# Substitutions in a minibinder against an MPN domain-containing protein

The target is an MPN domain-containing protein from Desulfosarcina.

Target sequence: MNRKEYRFYAYKLHMVKEQEILFLGGDSINNSASSSKLIKKVIRELGQTDRENFVVVMLNTKLKPIGANLVSTGSLAQCMVQPREIIKAALNMPCKALILGHNHPSGDPSPSVEDKLITLMIMASAHLFDVQILDHLIVDMDSDAYQSFADEKIIEDTKHKVRGVMDQISRL

Starting minibinder: MSEAAKQRAEELFFDRLAAFLMKAPEFLNLEPGSPENREAYAQVRRMSDEILEEMGAVGPGVYQAAKDPLDDVIREIEEANQ

This is the structural model for those sequences.
Amino acid sequence: MNRKEYRFYAYKLHMVKEQEILFLGGDSINNSASSSKLIKKVIRELGQTDRENFVVVMLNTKLKPIGANLVSTGSLAQCMVQPREIIKAALNMPCKALILGHNHPSGDPSPSVEDKLITLMIMASAHLFDVQILDHLIVDMDSDAYQSFADEKIIEDTKHKVRGVMDQISRL
Amino acid sequence: MSEAAKQRAEELFFDRLAAFLMKAPEFLNLEPGSPENREAYAQVRRMSDEILEEMGAVGPGVYQAAKDPLDDVIREIEEANQ
């Protein structure tokens, strides 16, 4: 008789509030300037400003922030933000959309190739779950400098390409 | 094509695209011009070609639409490796 016993744990999922964030910049996040200020506030509250921090802000249908999550903090050369961590946060909240953000400790808000690729990967993954990515902000914590992927039309261009594939499939 | 078949084609594209996007940055961590760098780039190109073959089997319009985002990624990593 070669029956093997296998043991594993059953789990229950739940969200835990970590802290409250007070944002006095307005009710709705509807442009890159207000988004950059919110991203900086979230990074200042949750992260470590001498390092790279990647955060996600979850918004409701009125574009009001309903949650924020520090996804990663660490080495500038090793940010492997996984789309599953972004999507997991979004699916546990009644959110309509996400804003992504991170800081460059150097102060230069120019996107790397890796920043562009991770944004595309998150957008493609979020599309499958009907979660909209409104923008990705790269911010400098010591000044008002930032770069918005939406302002540079990167978000719009990416949506158009992904939607194009879906449109062609739907016509078949 | 049934709604189930359309959903399967969409899932296939996103699954393959995700794998491709996770692989493409590995090329950038290798010394430009090294044998390892050239082999990683060849692998990225093969993954793109395989995605396009799969999308072409779905339909020629799907092939053409899928080509744009894949070519953009390849262009970005080529430019970064210079």

Nothing here is measured: every structure and outcome is a computational prediction.

## Serine in place of Gly61

With serine in place of the binder's Gly61, the design ranks about level with the start. In helix 3, glycine only grazes target Gln168, whereas serine rests against it and forms a hydrogen bond. That bond may add little because water could satisfy both partners equally well. The start remains the working design.

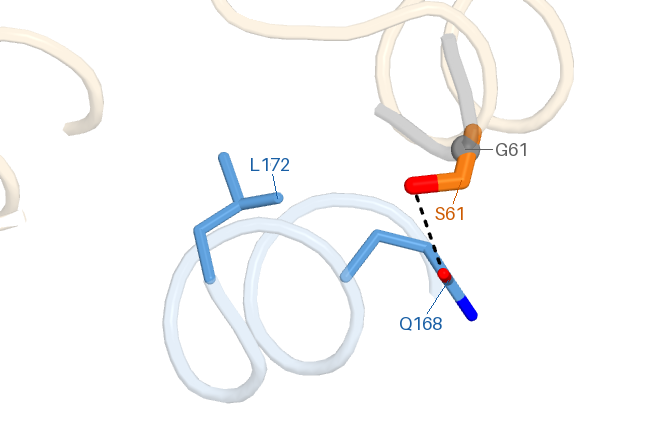
Serine (orange) in place of Gly61 (gray), with target Gln168 and Leu172 in blue. Only one of the repeated predictions is pictured each time, with dashes for its possible hydrogen bonds; some don't hold up in repeat predictions, and the text doesn't count them.

## Isoleucine in place of Ala65

Isoleucine in place of Ala65 comes out far behind in the prediction. This helix 3 alanine sets its methyl group against target Val165, and with isoleucine the binder cannot be placed reliably. The likely reading is that the helices sit too close here for a branched side chain. Alanine stays.

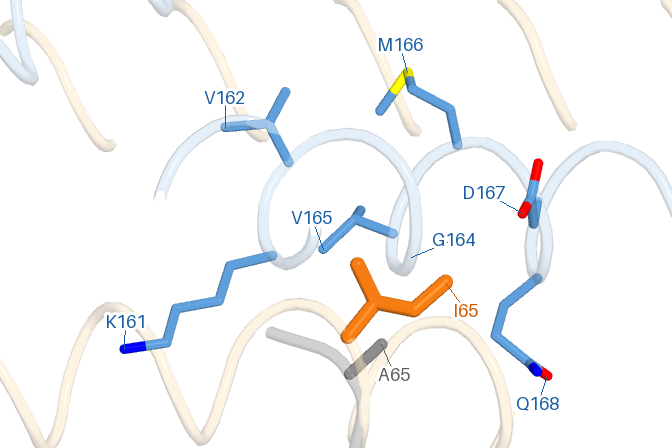
Isoleucine in place of Ala65, overlaid on the working design's pose, near target Lys161, Val165 and Gln168.

## Alanine in place of Phe14

Alanine in place of Phe14, in helix 1, outperforms the working design by a wide margin in silico. The phenylalanine contacts target Ala124, His127, Val162 and Met166, while alanine touches target Leu128 instead. New contacts also appear along the helix: binder Glu11 meets target Leu128, binder Leu17 meets target Leu120, and binder Ala18 meets target Met121.

The ring probably acts as a wedge, making contacts of its own while holding its neighbours off the surface. The Ala14 variant becomes the working design.

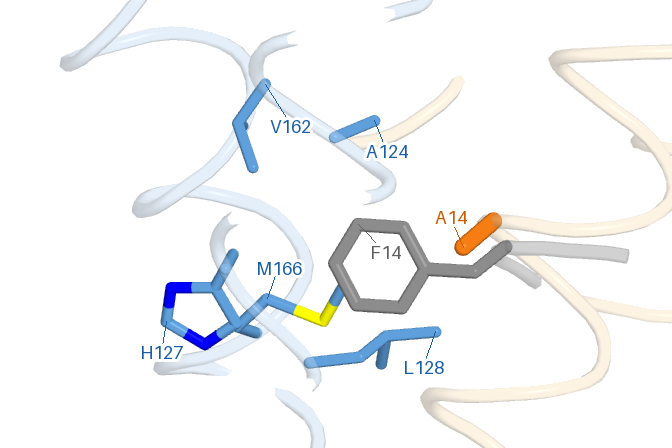
Alanine in place of Phe14, with target Ala124, His127, Leu128, Val162 and Met166.

## Tyrosine in place of Leu21

Tyrosine in place of Leu21 ranks far worse. From helix 1, leucine lies on a hydrophobic patch formed by target Leu117, Leu120 and Met121. Tyrosine touches the same residues, so the contacts alone do not explain the drop. A rigid, flat ring may fit this patch less well, and leucine is kept.

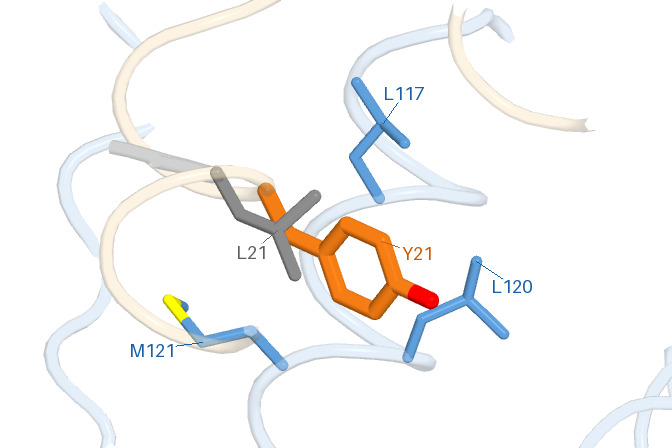
Tyrosine in place of Leu21, beside target Leu117, Leu120 and Met121.

## Valine in place of Phe13

Putting valine in place of Phe13 is expected to hurt badly. The phenylalanine reaches from helix 1 to target Val165, and the valine design yields no dependable binding geometry. Valine is shorter and less favorable in a helix, so it may both uncover hydrophobic surface and weaken the binder's fold. The working design retains Phe13.

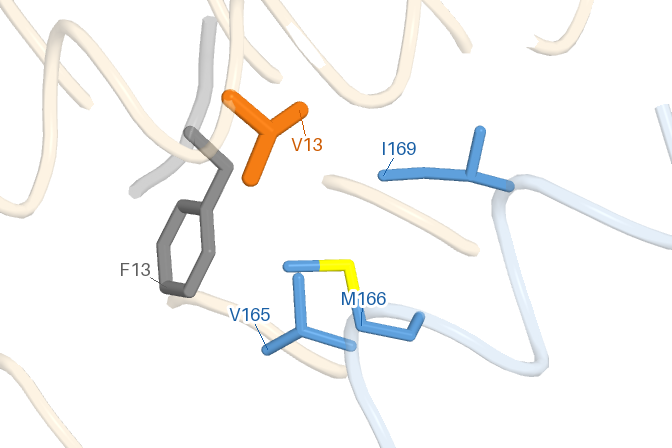
Valine in place of Phe13, with target Val165, Met166 and Ile169.

## Alanine in place of Glu10

The design with alanine in place of Glu10 underperforms heavily in silico. Although charged at its tip, this helix 1 glutamate lies against the nonpolar target residues Met166 and Ile169, presumably using its methylene groups. With alanine, the modelled complex becomes uncertain. Lost reach or lost charge could be responsible, and the substitution is dropped.

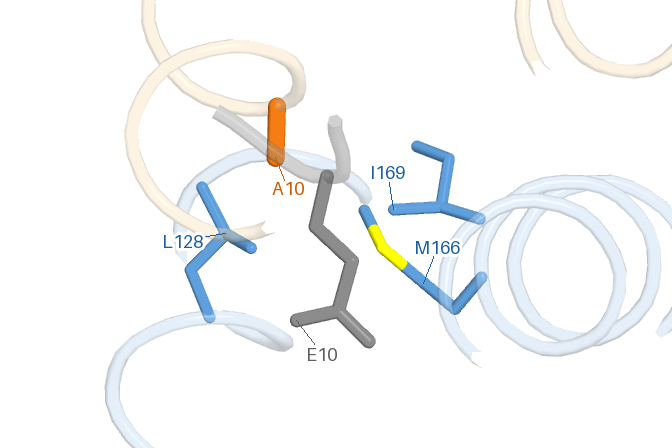
Alanine in place of Glu10, near target Leu128, Met166 and Ile169.

## Leucine in place of Glu10

Leucine in place of Glu10 also ranks far worse than the working design. In principle it could cover target Met166 and Ile169 as glutamate does, yet the prediction settles on no trustworthy arrangement. This suggests that the position needs more than nonpolar bulk, perhaps the carboxylate or an unbranched stem. Glu10 stays.

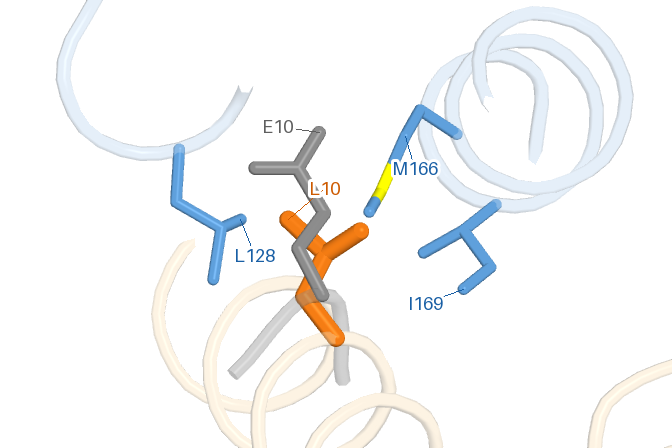
Leucine in place of Glu10, alongside target Leu128, Met166 and Ile169.

## Isoleucine in place of Leu17

Isoleucine in place of Leu17 falls far behind in the prediction. Leucine, in helix 1, sits against target Leu120, whereas its isomer only brushes target Ala124. Binder Glu11 also loses target Leu128, and binder Ala18 loses target Met121, undoing contacts that arrive with Ala14. Moving the branch next to the backbone seems to disturb how the helix seats, so leucine remains.

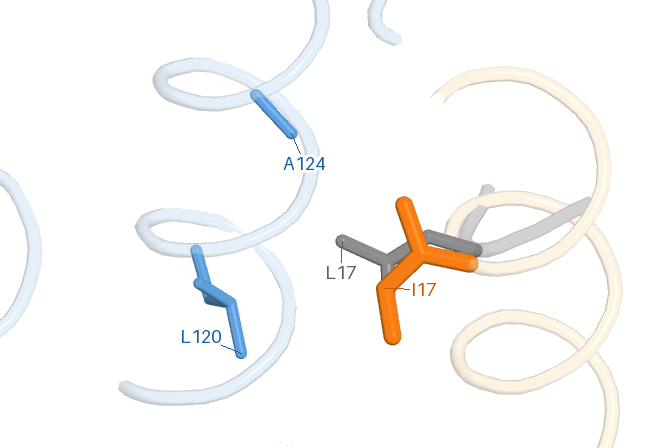
Isoleucine in place of Leu17, with target Leu120 and Ala124.

## Phenylalanine in place of Glu10

Phenylalanine in place of Glu10 is expected to hurt a great deal. Where glutamate rests on target Met166 and Ile169, the ring leaves the complex too uncertain to interpret. Small, medium and large nonpolar residues all do poorly here, which points to a role for glutamate's charge or polarity, although no salt bridge to the target is seen. The working design is unchanged.

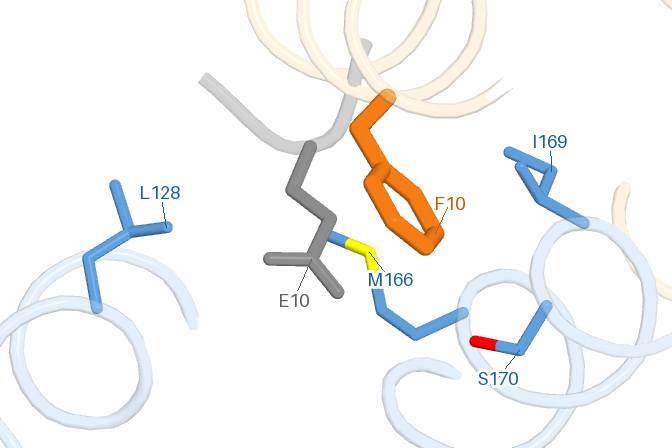
Phenylalanine in place of Glu10, near target Leu128, Met166, Ile169 and Ser170.

## Methionine in place of Lys6

With methionine in place of Lys6, the design ranks much worse. This helix 1 lysine lies along target Ile169 and Ser170 and hydrogen-bonds to the backbone of target Ser170 and Leu172. Methionine is similarly flexible but has no side-chain donor, and the binder's position becomes unreliable. Losing the bonds to the target's C-terminal end is the probable cause, and lysine is retained.

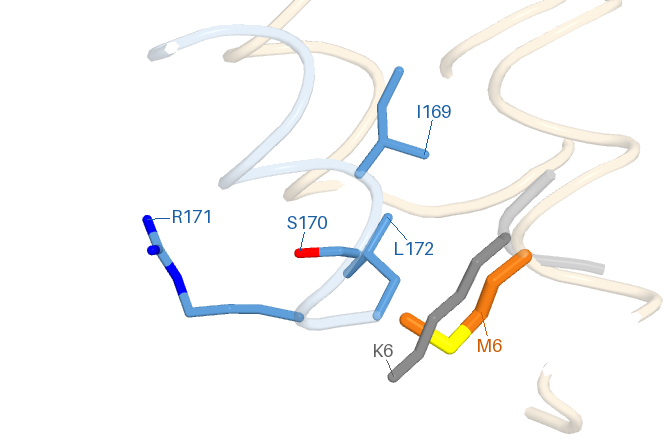
Methionine in place of Lys6, with target Ile169, Ser170, Arg171 and Leu172.

## Phenylalanine in place of Leu21

Phenylalanine in place of Leu21 strongly underperforms in silico. The ring keeps target Leu120 and Met121 but trades target Leu117 for Ala124. Binder Leu28 gains a contact with target Glu114, while binder Glu11, Leu17 and Ala18 lose theirs. Together with the tyrosine result, this implicates aromatic size or shape more than the hydroxyl group. Leu21 stays.

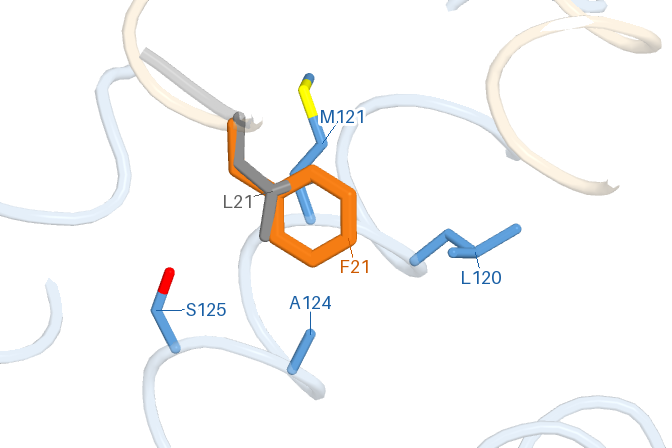
Phenylalanine in place of Leu21, with the earlier binder overlaid on the new pose, near target Leu120, Met121, Ala124 and Ser125.

## Lysine in place of Leu17

Lysine in place of Leu17 comes out far behind the working design in the prediction. Leucine gives target Leu120 a hydrophobic partner, while the lysine design has no well-defined placement. Burying a charge against that surface would plausibly cost too much lost hydration. The substitution is not carried forward.

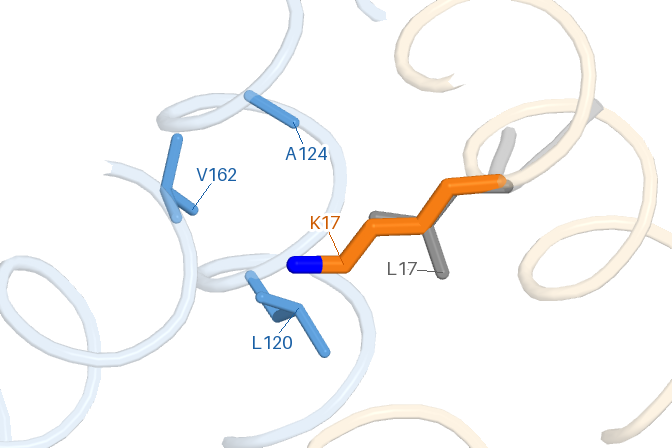
Lysine in place of Leu17, overlaid on the working design's pose, with target Leu120, Ala124 and Val162.

## Glycine in place of Ala9

Glycine in place of Ala9 is expected to hurt substantially. Alanine's methyl group meets target Ile169 from helix 1, and glycine hardly reaches it. Binder Lys6 also loses target Ile169, and binder Met22 loses target Met121. A small gap and a more flexible helix could both contribute, so alanine is kept.

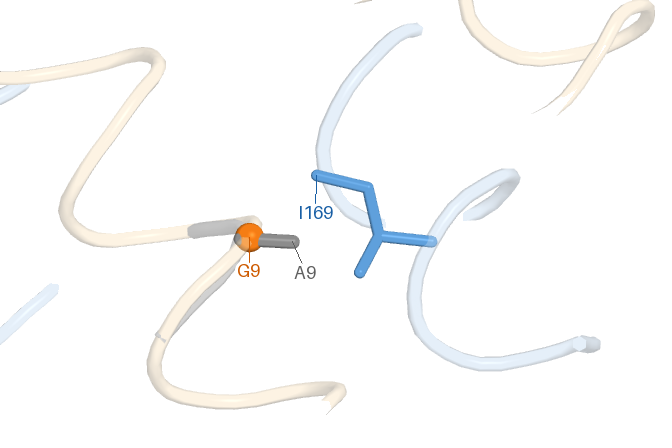
Glycine in place of Ala9, beside target Ile169.

## Valine in place of Leu17

Valine in place of Leu17 ranks far worse. Leucine's contact with target Leu120 gives way to a complex that cannot be modelled with confidence. Valine branches next to the backbone like isoleucine and is shorter still. Taken with lysine, these results suggest a need for both leucine's shape and its hydrophobicity, and Leu17 remains.

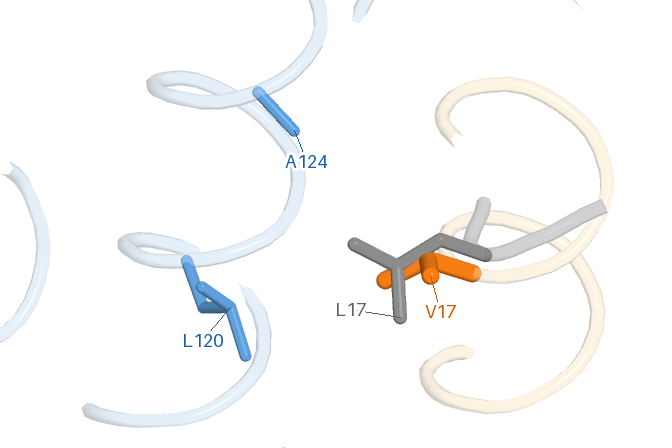
Valine in place of Leu17, near target Leu120 and Ala124.

## Leucine in place of Pro69

Leucine in place of Pro69 comes out ahead in the prediction. Proline touches target Lys161 from helix 3, and leucine keeps that contact while extending to target Leu120. Elsewhere, binder Lys6 adds packing against target Leu172, and binder Glu76 loses its salt bridge to target Lys116.

The gain may come from fuller cover of the hydrophobic patch, from restoring a backbone NH to the helix, or from both. This substitution is carried forward.

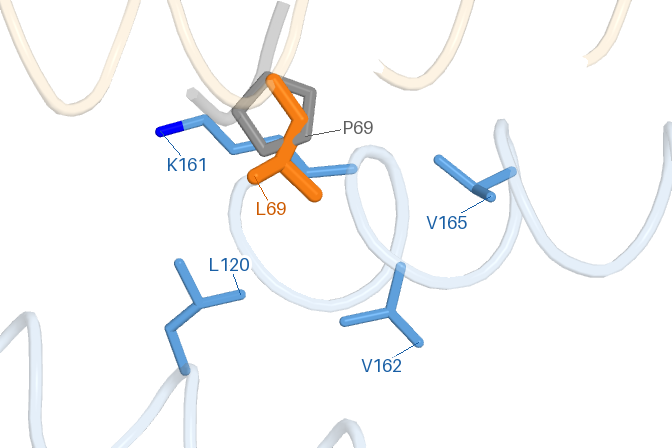
Leucine in place of Pro69, with target Leu120, Lys161, Val162 and Val165.

## The design with Ala14 and Leu69

The best design overall has alanine in place of Phe14 and leucine in place of Pro69. It ranks far better than the start, and its interface is predicted with confidence.

Final sequence: MSEAAKQRAEELFADRLAAFLMKAPEFLNLEPGSPENREAYAQVRRMSDEILEEMGAVGPGVYQAAKDLLDDVIREIEEANQ

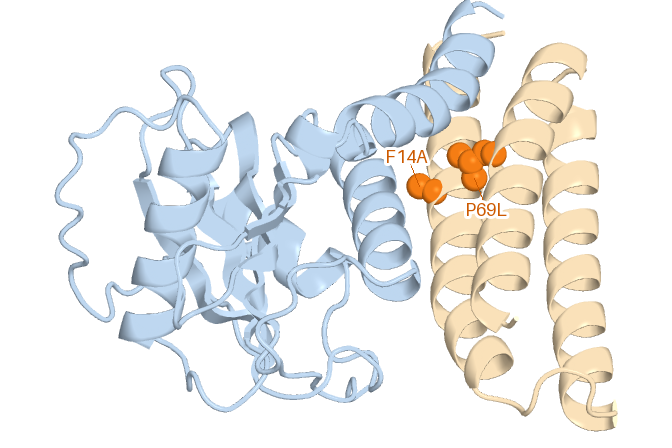
The whole final complex, with the target pale blue, the binder pale orange and the side chains that differ from the start as orange spheres.

## What this target wants from a binder

The predictions favor helices 1 and 3 lying close against the target's hydrophobic helical surfaces. Around target Leu117, Leu120 and Met121, they favor leucine at binder positions 17, 21 and 69. Along target Val165, Met166 and Ile169, they favor a large ring at binder position 13 and glutamate at 10, with lysine at 6 donating hydrogen bonds to the target's terminal backbone. Alanine suits binder positions 9, 14 and 65, where space appears tight.

On the binder, the predictions argue against bulk at 14 or 65, aromatics at 21, and β-branching or a positive charge at 17. They also disfavor nonpolar replacements at 6 and 10, valine at 13, glycine at 9 and proline at 69. Throughout, how well the whole helix seats appears to matter more than how many contacts one side chain makes.